The starting design is an 84-residue minibinder that lays its first helix and the following loop against a surface of bacterial mannose-1-phosphate guanylyltransferase.

Target sequence: MKAMLLAAGLGKRLKPITDNLPKPLIEVAGRTLIEHHIARLKAAGFEDIVVNLHHLGDQIKARLGDGSSSGVNIRYSVETELLETGGGVKKALPMLGDSPFLVISADTYLEFDLSRLRKDLPDGMLGLLLMTNNPSHHLKGDYALGDNGMLRPEGKLLTYTGTGILHPDLVRDVSWPMFTLKTVFDEAIRHKKIQGLKHKGYWCDVGTESRLTEVREKLEKSS

Starting design: SEEEERDKIYRRSYTLYRDLAEELGSDEEPKLTPLPENPNEPLIFPLKGKKVIFRKKGDKLEVEFRGKTKTVDLNDPNARVKFN

In silico complex, binder last:
Amino acid sequence: MKAMLLAAGLGKRLKPITDNLPKPLIEVAGRTLIEHHIARLKAAGFEDIVVNLHHLGDQIKARLGDGSSSGVNIRYSVETELLETGGGVKKALPMLGDSPFLVISADTYLEFDLSRLRKDLPDGMLGLLLMTNNPSHHLKGDYALGDNGMLRPEGKLLTYTGTGILHPDLVRDVSWPMFTLKTVFDEAIRHKKIQGLKHKGYWCDVGTESRLTEVREKLEKSS
Amino acid sequence: SEEEERDKIYRRSYTLYRDLAEELGSDEEPKLTPLPENPNEPLIFPLKGKKVIFRKKGDKLEVEFRGKTKTVDLNDPNARVKFN
């Protein structure tokens, strides 16, 4: 099973830090955000990783290399124009292949056993998204998780963690050169094509200095 | 080519739509309908219960929202529109 780390974001809310440092290379507890994900991927038995690049992508590539130092194989999908998350995944499909793959937003910190996501999707399913309780900055949530394990657009909404299993058909035939994963998720969920799994452990979307501080303090307290 | 021109129009329309949605406090995205083959066909998207319409006018992109029309240069990647 292949994995993709979404690392092409601009990191605007962490400026000025991100003016000269890509957000995935921000450190917590002695590792960069993206290297925390690579360590969890390796521990879960993922060996083939695709990383998309745009903003300060040369620094990310220089830090990670071919992945051999981390015991994985890394390939890069370089985006010379803005594609958004969905467009980035579509561009990377030749590297990801024709089978379901894991996606992770590299600007998150996630404590989850990724081996639980090394599985096929049921026939006709386009994804399985890891959902969490709504953080204080996103109380609205994204999608509800029904008792049957399917995501729905209405109900008690949970927050998408940025981690999930995607089928290539979710993005393959989108004719738009630039679109978000949210746009294709919304359509697929309306058609009952996406499952959910509730994450009960720690997660943070590292979007502000205060949330970066939260992650650092949490990891210090846990050591 | 016609494909490259269509892609340019769609990237600009997407960016302008997202800027306008952000100005209005909306997380809405353009619906991902099949791209028209003719780049002169208008793109029409819902936003906040109204329509945003994008029309190619030569080297310009005409943006219509809430009965007002603004124009941007397709060759200026930083062009923005505001509908106060």
């Amino acid at each position: 099973m292949k994995a993709m780390l979404l690392a092409a974001g601009l990191g605007k809310r962490l400026k000025p830090i991100t003016d000269n440092l890509p957000k995935p290379l921000i450190e917590v507890a002695g590792r960069t955000l993206i290297e925390h994900h690579i360590a969890r991927l390796k521990a879960a038995g993922f060996e083939d990783i695709v990383v998309n690049l745009h903003h300060l992508g040369d620094q990310i590539k220089a830090r990670l290399g071919d992945g051999s130092s981390s015991g994985v194989n890394i390939r890069y999908s370089v985006e010379t124009e803005l594609l958004e998350t969905g467009g980035g995944v579509k561009k990377a499909l030749p590297m990801l292949g024709d089978s379901p793959f894991l996606v992770i937003s590299a600007d998150t910190y996630l404590e989850f056993d990724l081996s639980r996501l090394r599985k096929d999707l049921p026939d006709g399913m386009l994804g399985l998204l890891l959902m969490t309780n709504n953080p204080s900055h996103h109380l609205k949530g994204d999608y509800a998780l029904g008792d049957n394990g399917m995501l729905r657009p209405e109900g008690k909404l949970l927050t998408y963690t940025g981690t999930g299993i995607l089928h290539p058909d979710l993005v393959r035939d989108v004719s738009w050169p630039m679109f978000t994963l949210k746009t294709v998720f919304d359509e697929a969920i309306r058609h009952k094509k996406i499952q959910g799994l509730k994450h009960k452990g720690y997660w943070c979307d590292v979007g502000t200095e205060s949330r970066l501080t939260e992650v650092r303090e949490k990891l210090e307290k846990s050591s | 080519s016609e494909e490259e021109e269509r892609d340019k129009i769609y990237r600009r329309s997407y960016t302008l739509y997202r800027d306008l949605a952000e100005e209005l406090g909306s997380d809405e995205e353009p619906k991902l309908t099949p791209l028209p083959e003719n780049p002169n066909e208008p793109l029409i998207f819902p936003l906040k219960g109204k329509k945003v319409i994008f029309r190619k006018k030569g080297d310009k992109l005409e943006v219509e929202f809430r009965g007002k029309t603004k124009t941007v240069d397709l060759n200026d990647p930083n062009a923005r529109v505001k509908f106060n």

From the binder's helix, D7, Y10, R11 and Y14 gather around the target loop running from W176 to F179, and R11 forms a salt bridge with target E81. The binder's loop adds hydrogen bonds from E29 to target T180, and from the backbone of T33 and L35 to target W176 and S175. Binder P30, L32 and the strand residue F45 also touch W176.

All structures here are computed, and every binding outcome is inferred from them, not measured. Each variant is compared with its parent, the best design up to that point. Mutations always refer to the binder.

## Y10F

Y10, in the helix, rests against target W176 and P177. What happens when it loses its hydroxyl?

Result: Predicted affinity rises sharply, and this variant becomes the parent. F10 keeps both contacts and adds target M178, although binder Y14 and L32 lose touch with F179, and F45 with W176. A plain aromatic ring probably suits this largely nonpolar patch better.

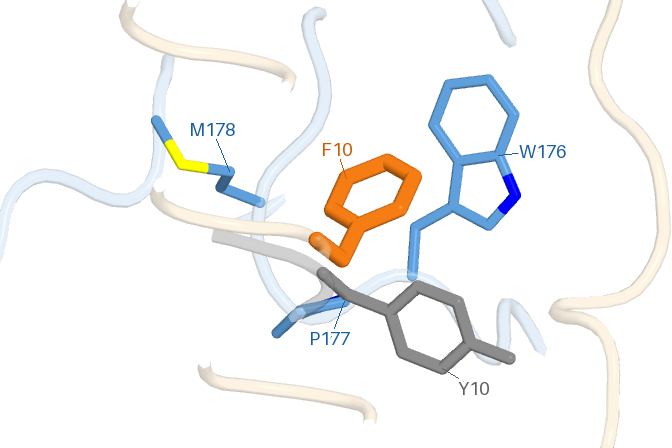
Y10F beside target W176, P177 and M178, with the old side chain in gray, the new one in orange and target residues in blue. Each close-up shows one of several predicted models, with close polar atoms joined by dashes; a bond that most other predictions lack is treated as absent in the text.

## R11K

R11, in the helix, pairs with target E81, lies along P177 and M178, and hydrogen-bonds to the L82 backbone. How does lysine compare?

Result: Predicted affinity is about the same, so the parent stays. K11 keeps the salt bridge and the packing but drops the backbone bond, which therefore seems dispensable.

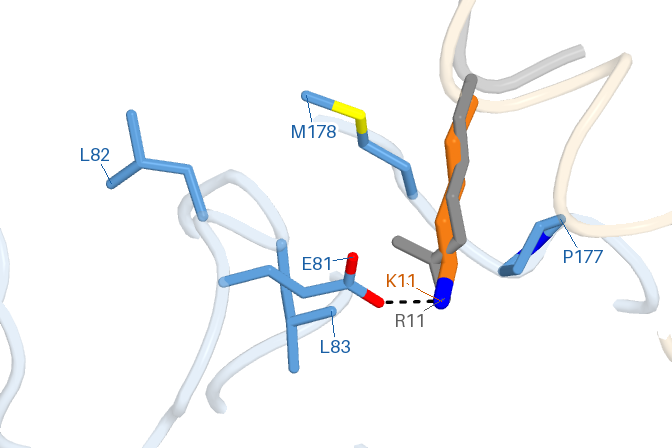
R11K with target E81, L82, L83, P177 and M178.

## R11L/L32V

R11 bridges to target E81, while L32, in the loop, touches target V174, W176 and T183. What if they become leucine and valine?

Result: The calculation strongly disfavors the pair. It finds no reliable placement for the binder, so there are no contacts to interpret, and this variant alone cannot separate the two mutations.

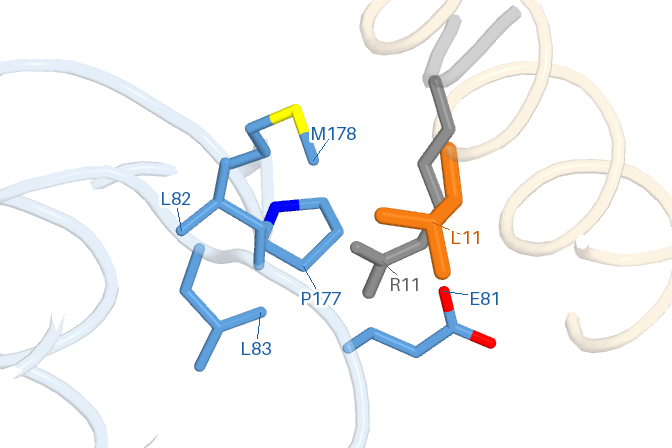
The R11L mutation with target E81, L82, L83, P177 and M178.

## L32M

L32 sits against target V174, W176 and T183. What does the longer, unbranched methionine do there?

Result: This variant is a poorer predicted binder. M32 still reaches V174 and T183 but leaves W176. Its greater flexibility may make it a less settled fit.

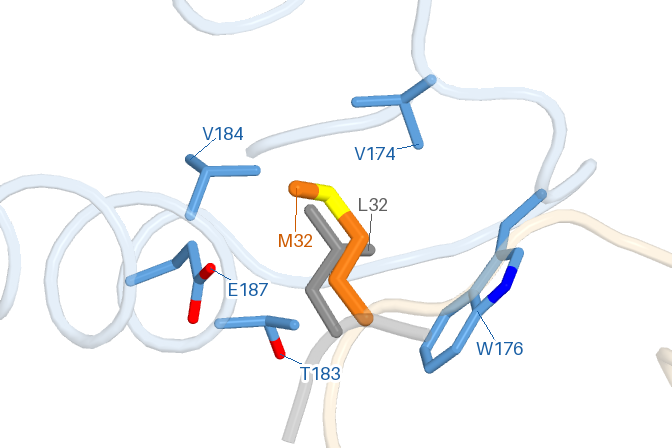
L32M with target V174, W176, T183, V184 and E187.

## Y14L

Y14, in the helix, contacts target E84 and M178. How does the design fare with leucine there?

Result: Predicted affinity falls. L14 touches only M178, and binder F10 and R11 both lose that residue, though binder R18 gains a salt bridge to E84. The broad ring may help seat the helix.

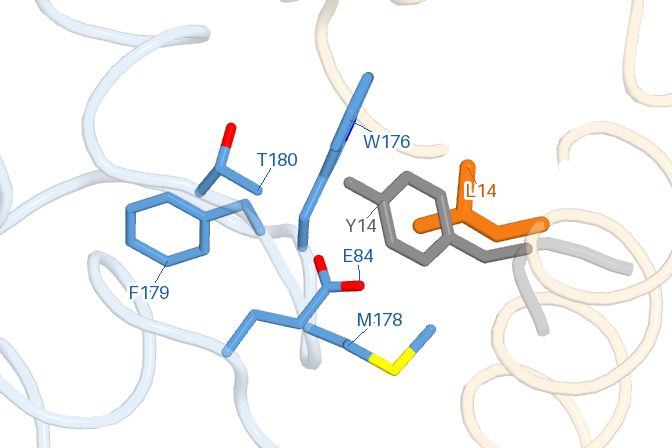
Y14L with target E84, W176, M178, F179 and T180.

## R11I

R11 offers target E81 a positive charge and P177 and M178 a long stem. What follows from a swap to isoleucine?

Result: The calculation sees little difference, and the parent is kept. I11 lies against E81, L83, P177 and M178, while binder R12 takes up a salt bridge with E81. That substitute pairing and the added packing may offset what is lost.

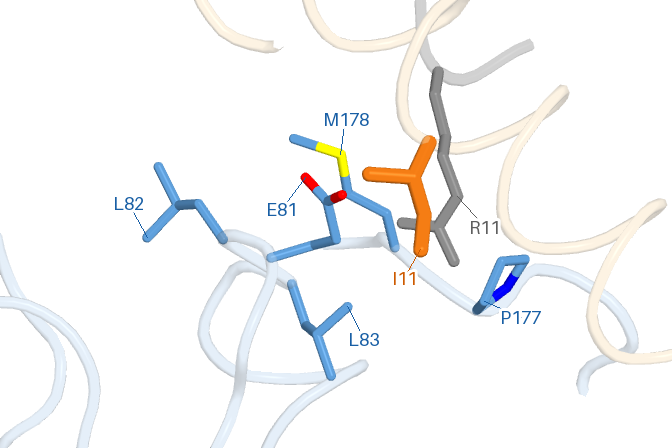
R11I with target E81, L82, L83, P177 and M178.

## R11Y

R11 spans from target E81 and the L82 backbone to P177 and M178. What about tyrosine in that space?

Result: This variant is expected to be a much weaker binder. Y11 touches the same four target residues as isoleucine did, but no replacement salt bridge appears. The rigid ring may also fit awkwardly, though the contacts do not show this.

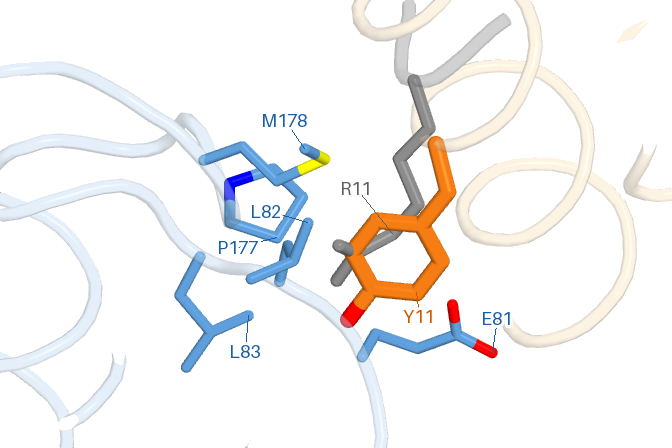
R11Y with target E81, L82, L83, P177 and M178.

## E22G/L32M

E22, in the helix, has no lasting contact with the target, whereas L32 meets V174, W176 and T183. What do glycine and methionine do together?

Result: Predicted affinity is lower. G22 makes no steady contact either, and M32 this time keeps all three partners and adds F179. Methionine has now fared poorly with and without W176, so losing that contact cannot be the whole explanation.

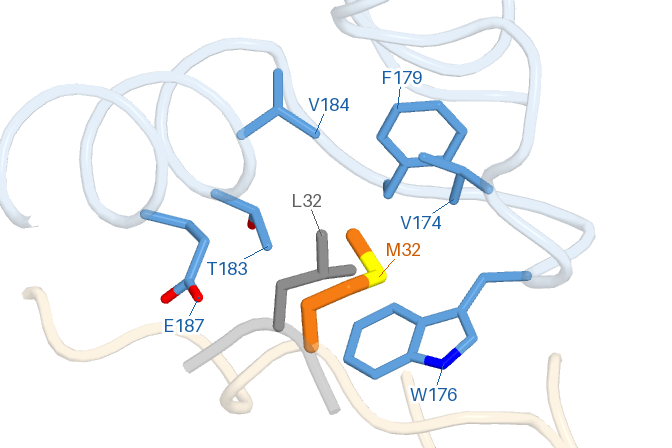
The L32M mutation with target V174, W176, F179, T183, V184 and E187.

## Y14D

The Y14 ring lies against target E84 and M178. What is the effect of aspartate?

Result: Predicted affinity falls steeply, and the binder has no dependable modelled position. Aspartate removes the ring, as leucine did, and also puts a negative charge near E84, which plausibly explains the larger penalty.

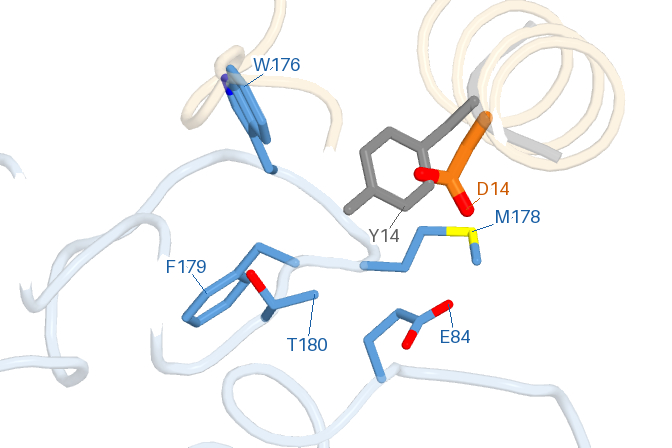
Y14D laid onto the parent's pose, with target E84, W176, M178, F179 and T180.

## F10Y/E29R

F10 contacts target W176, P177 and M178. E29, in the loop, hydrogen-bonds to target T180 and T183 and touches K182. What comes of restoring tyrosine and reversing the charge at 29?

Result: The variant is a far poorer predicted binder, and its pose shifts. Y10 has no steady contact, while R29 loses the hydrogen bonds, brushes T180 and pairs with target E84. Two anchors seem to be disturbed, and their shares cannot be separated here.

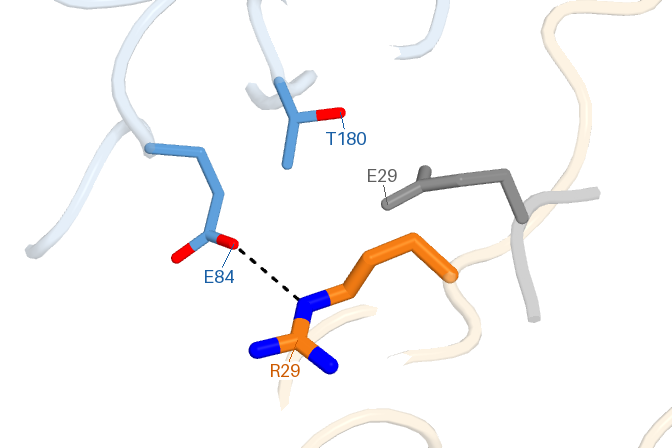
E29R with target E84 and T180, the parent binder laid onto the new pose.

## R11L

R11 engages target E81, L82, P177 and M178. What does leucine do with no accompanying mutation?

Result: It is strongly disfavored by the calculation. L11 retains only P177 and M178, and the salt bridge from binder D27 to target K140 disappears. Unlike isoleucine, leucine brings neither an L83 contact nor help from binder R12, which may account for the difference.

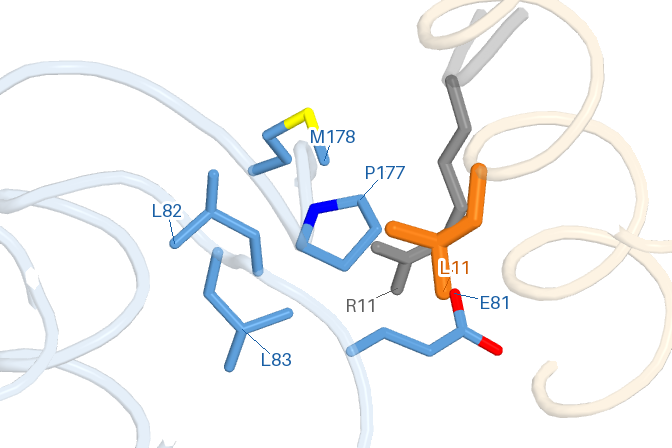
R11L with target E81, L82, L83, P177 and M178.

## R11A

R11 needs its length to reach target E81 and the L82 backbone. What happens when it is trimmed to alanine?

Result: Predicted affinity falls. A11 only grazes M178, so lost packing and charge pairing are likely causes. The contacts do not explain why alanine costs less than leucine or tyrosine.

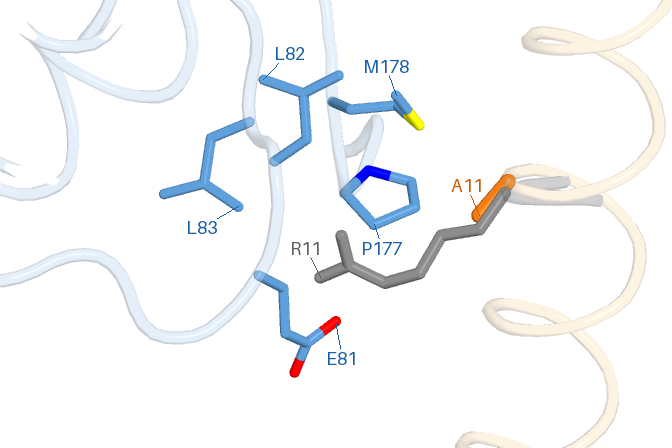
R11A with target E81, L82, L83, P177 and M178.

## R11L/E22D

R11 is paired with target E81, and E22 has no steady partner on the target. How does leucine at 11 combine with a shorter acid at 22?

Result: A much weaker binder is expected. L11 touches E81, P177 and M178 without a salt bridge, and D22 stays out of the interface. The outcome resembles R11L alone, pointing to leucine as the main cause.

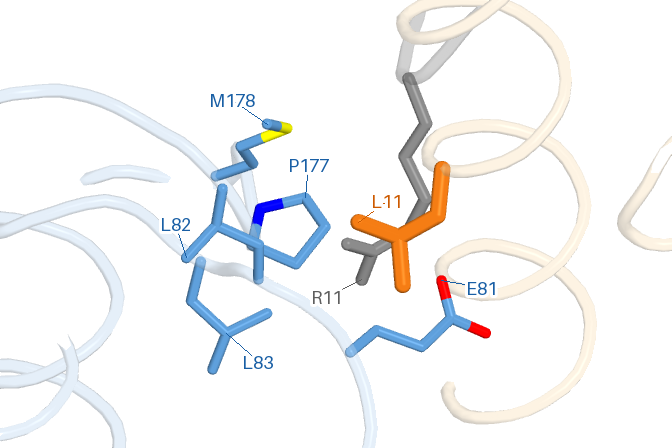
The R11L mutation with target E81, L82, L83, P177 and M178.

## L32P

L32 leans on target V174, W176 and T183. What does proline do in this loop?

Result: The calculation favors it, and it becomes the parent. P32 gives up V174 and W176 and rests on T183 and E187 in a target helix. Binder E29 gains a hydrogen bond to the T183 backbone, despite coming close to the like-charged D186. Proline probably stiffens the loop in a shape that suits this helix.

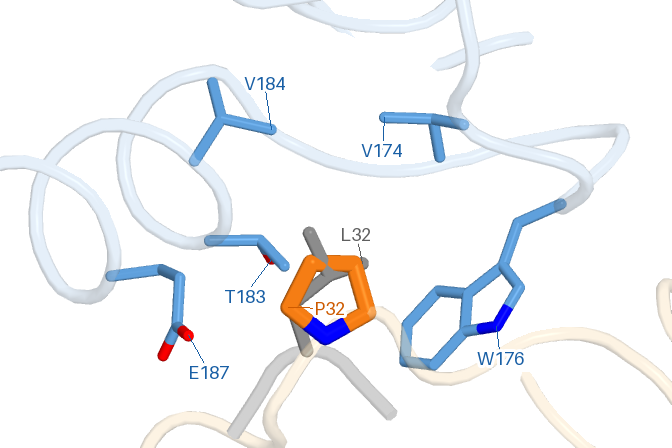
L32P with target V174, W176, T183, V184 and E187.

## D27E/I44E

D27, in the loop, forms a salt bridge with target K140, while I44, in the first strand, has no steady target contact. What if both become glutamate?

Result: Predicted affinity is higher, and both mutations are carried forward. E27 keeps the salt bridge and now also nestles against K140, while E44 remains out of contact. The longer reach at 27 is a plausible reason, but neither mutation is tested alone.

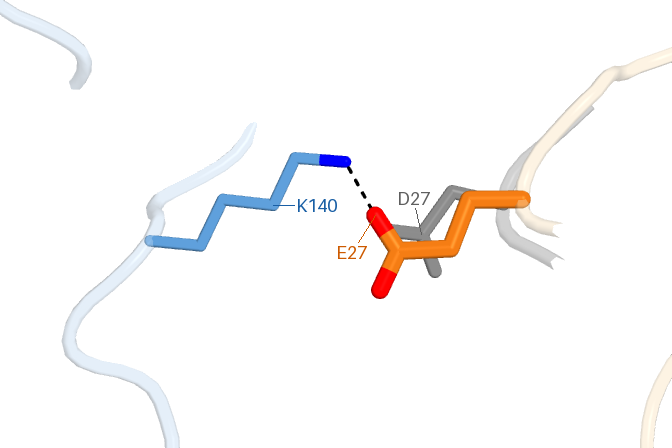
The D27E mutation with target K140.

## F10Y

F10 covers target W176, P177 and M178. How does tyrosine fare in the current parent?

Result: The variant is expected to be a weaker binder. Y10 keeps those contacts and even hydrogen-bonds to the M178 backbone, but binder R11 loses M178, and F45, back on W176 in the parent, loses it again. The new bond may not repay the cost of taking the hydroxyl out of water.

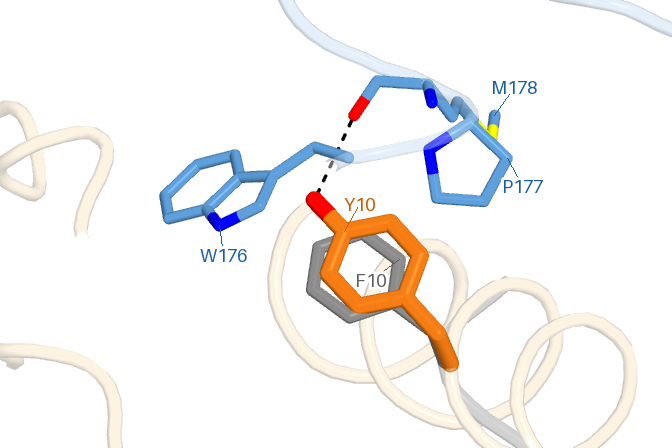
F10Y with target W176, P177 and M178.

## R11Q

In this parent, R11 touches target E81, P177 and M178 and bonds to the L82 backbone, without a salt bridge. What does glutamine change?

Result: Predicted affinity is lower. Q11 keeps P177 and M178 but loses both E81 and L82, suggesting that it is too short to hold that side of the site.

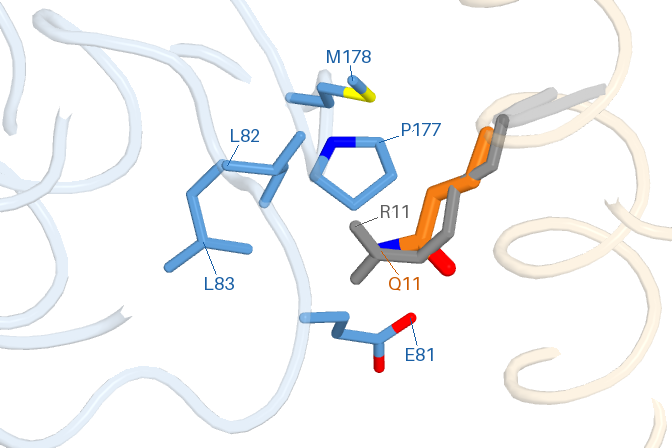
R11Q with target E81, L82, L83, P177 and M178.

## P32H/T33R

P32 rests on target T183 and E187, and the backbone of T33 bonds to target W176. What happens with histidine and arginine in their places?

Result: The pair is disfavored by the calculation. H32 turns to V174 and W176 and hydrogen-bonds to S175, while R33 preserves the backbone bond. Losing proline's rigidity and its helix contacts may be the cost, though the mutations are not separated.

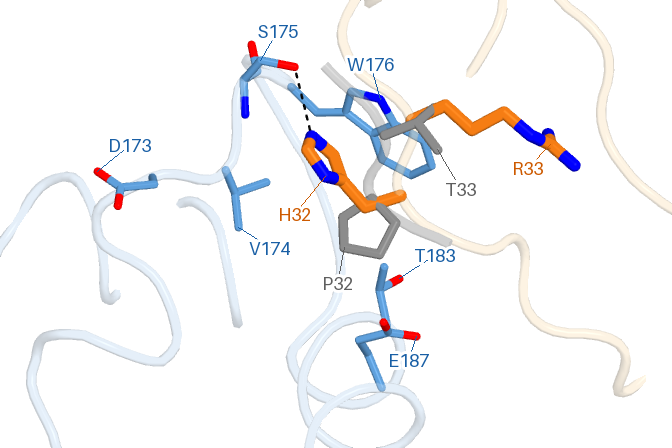
P32H/T33R with target D173, V174, S175, W176, T183 and E187.

## The best design and what the target wants

The best design carries Y10F/D27E/L32P/I44E, and its predicted affinity is far higher than the starting design's, with a confidently modelled interface.

Final design: SEEEERDKIFRRSYTLYRDLAEELGSEEEPKPTPLPENPNEPLEFPLKGKKVIFRKKGDKLEVEFRGKTKTVDLNDPNARVKFN

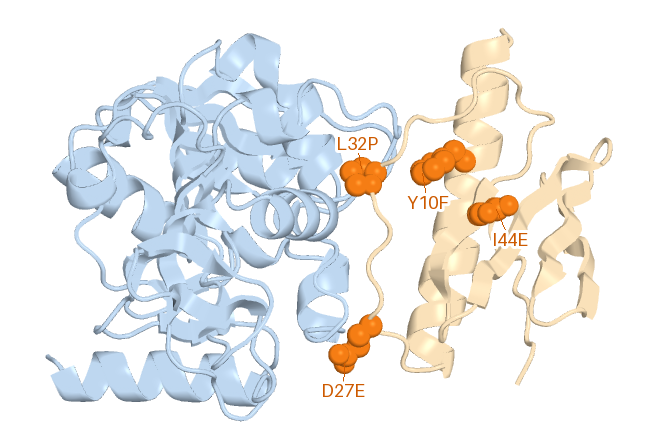
The whole final complex, with the target in pale blue, the binder in pale orange and the side chains that differ from the start as orange spheres.

The predictions favor a binder that covers target W176, P177 and M178 with aromatic rings: phenylalanine over tyrosine at binder position 10, and tyrosine over leucine or, especially, aspartate at 14. Position 11 does best with arginine or lysine reaching target E81, or with isoleucine, which is accompanied by a salt bridge from binder R12. Leucine, tyrosine, alanine and glutamine are all disfavored there.

In the binder's loop, the predictions favor proline at 32 against target T183 and E187, and disfavor methionine. The best design also has glutamate at 27 beside target K140, glutamate at 29 bonding to T180 and T183, and backbone bonds from 33 and 35 to W176 and S175. The evidence at 27 and 29 comes only from paired mutations, and the backbone bonds are not tested directly. Extra contacts alone are a poor guide, since several variants gain them and still lose predicted affinity.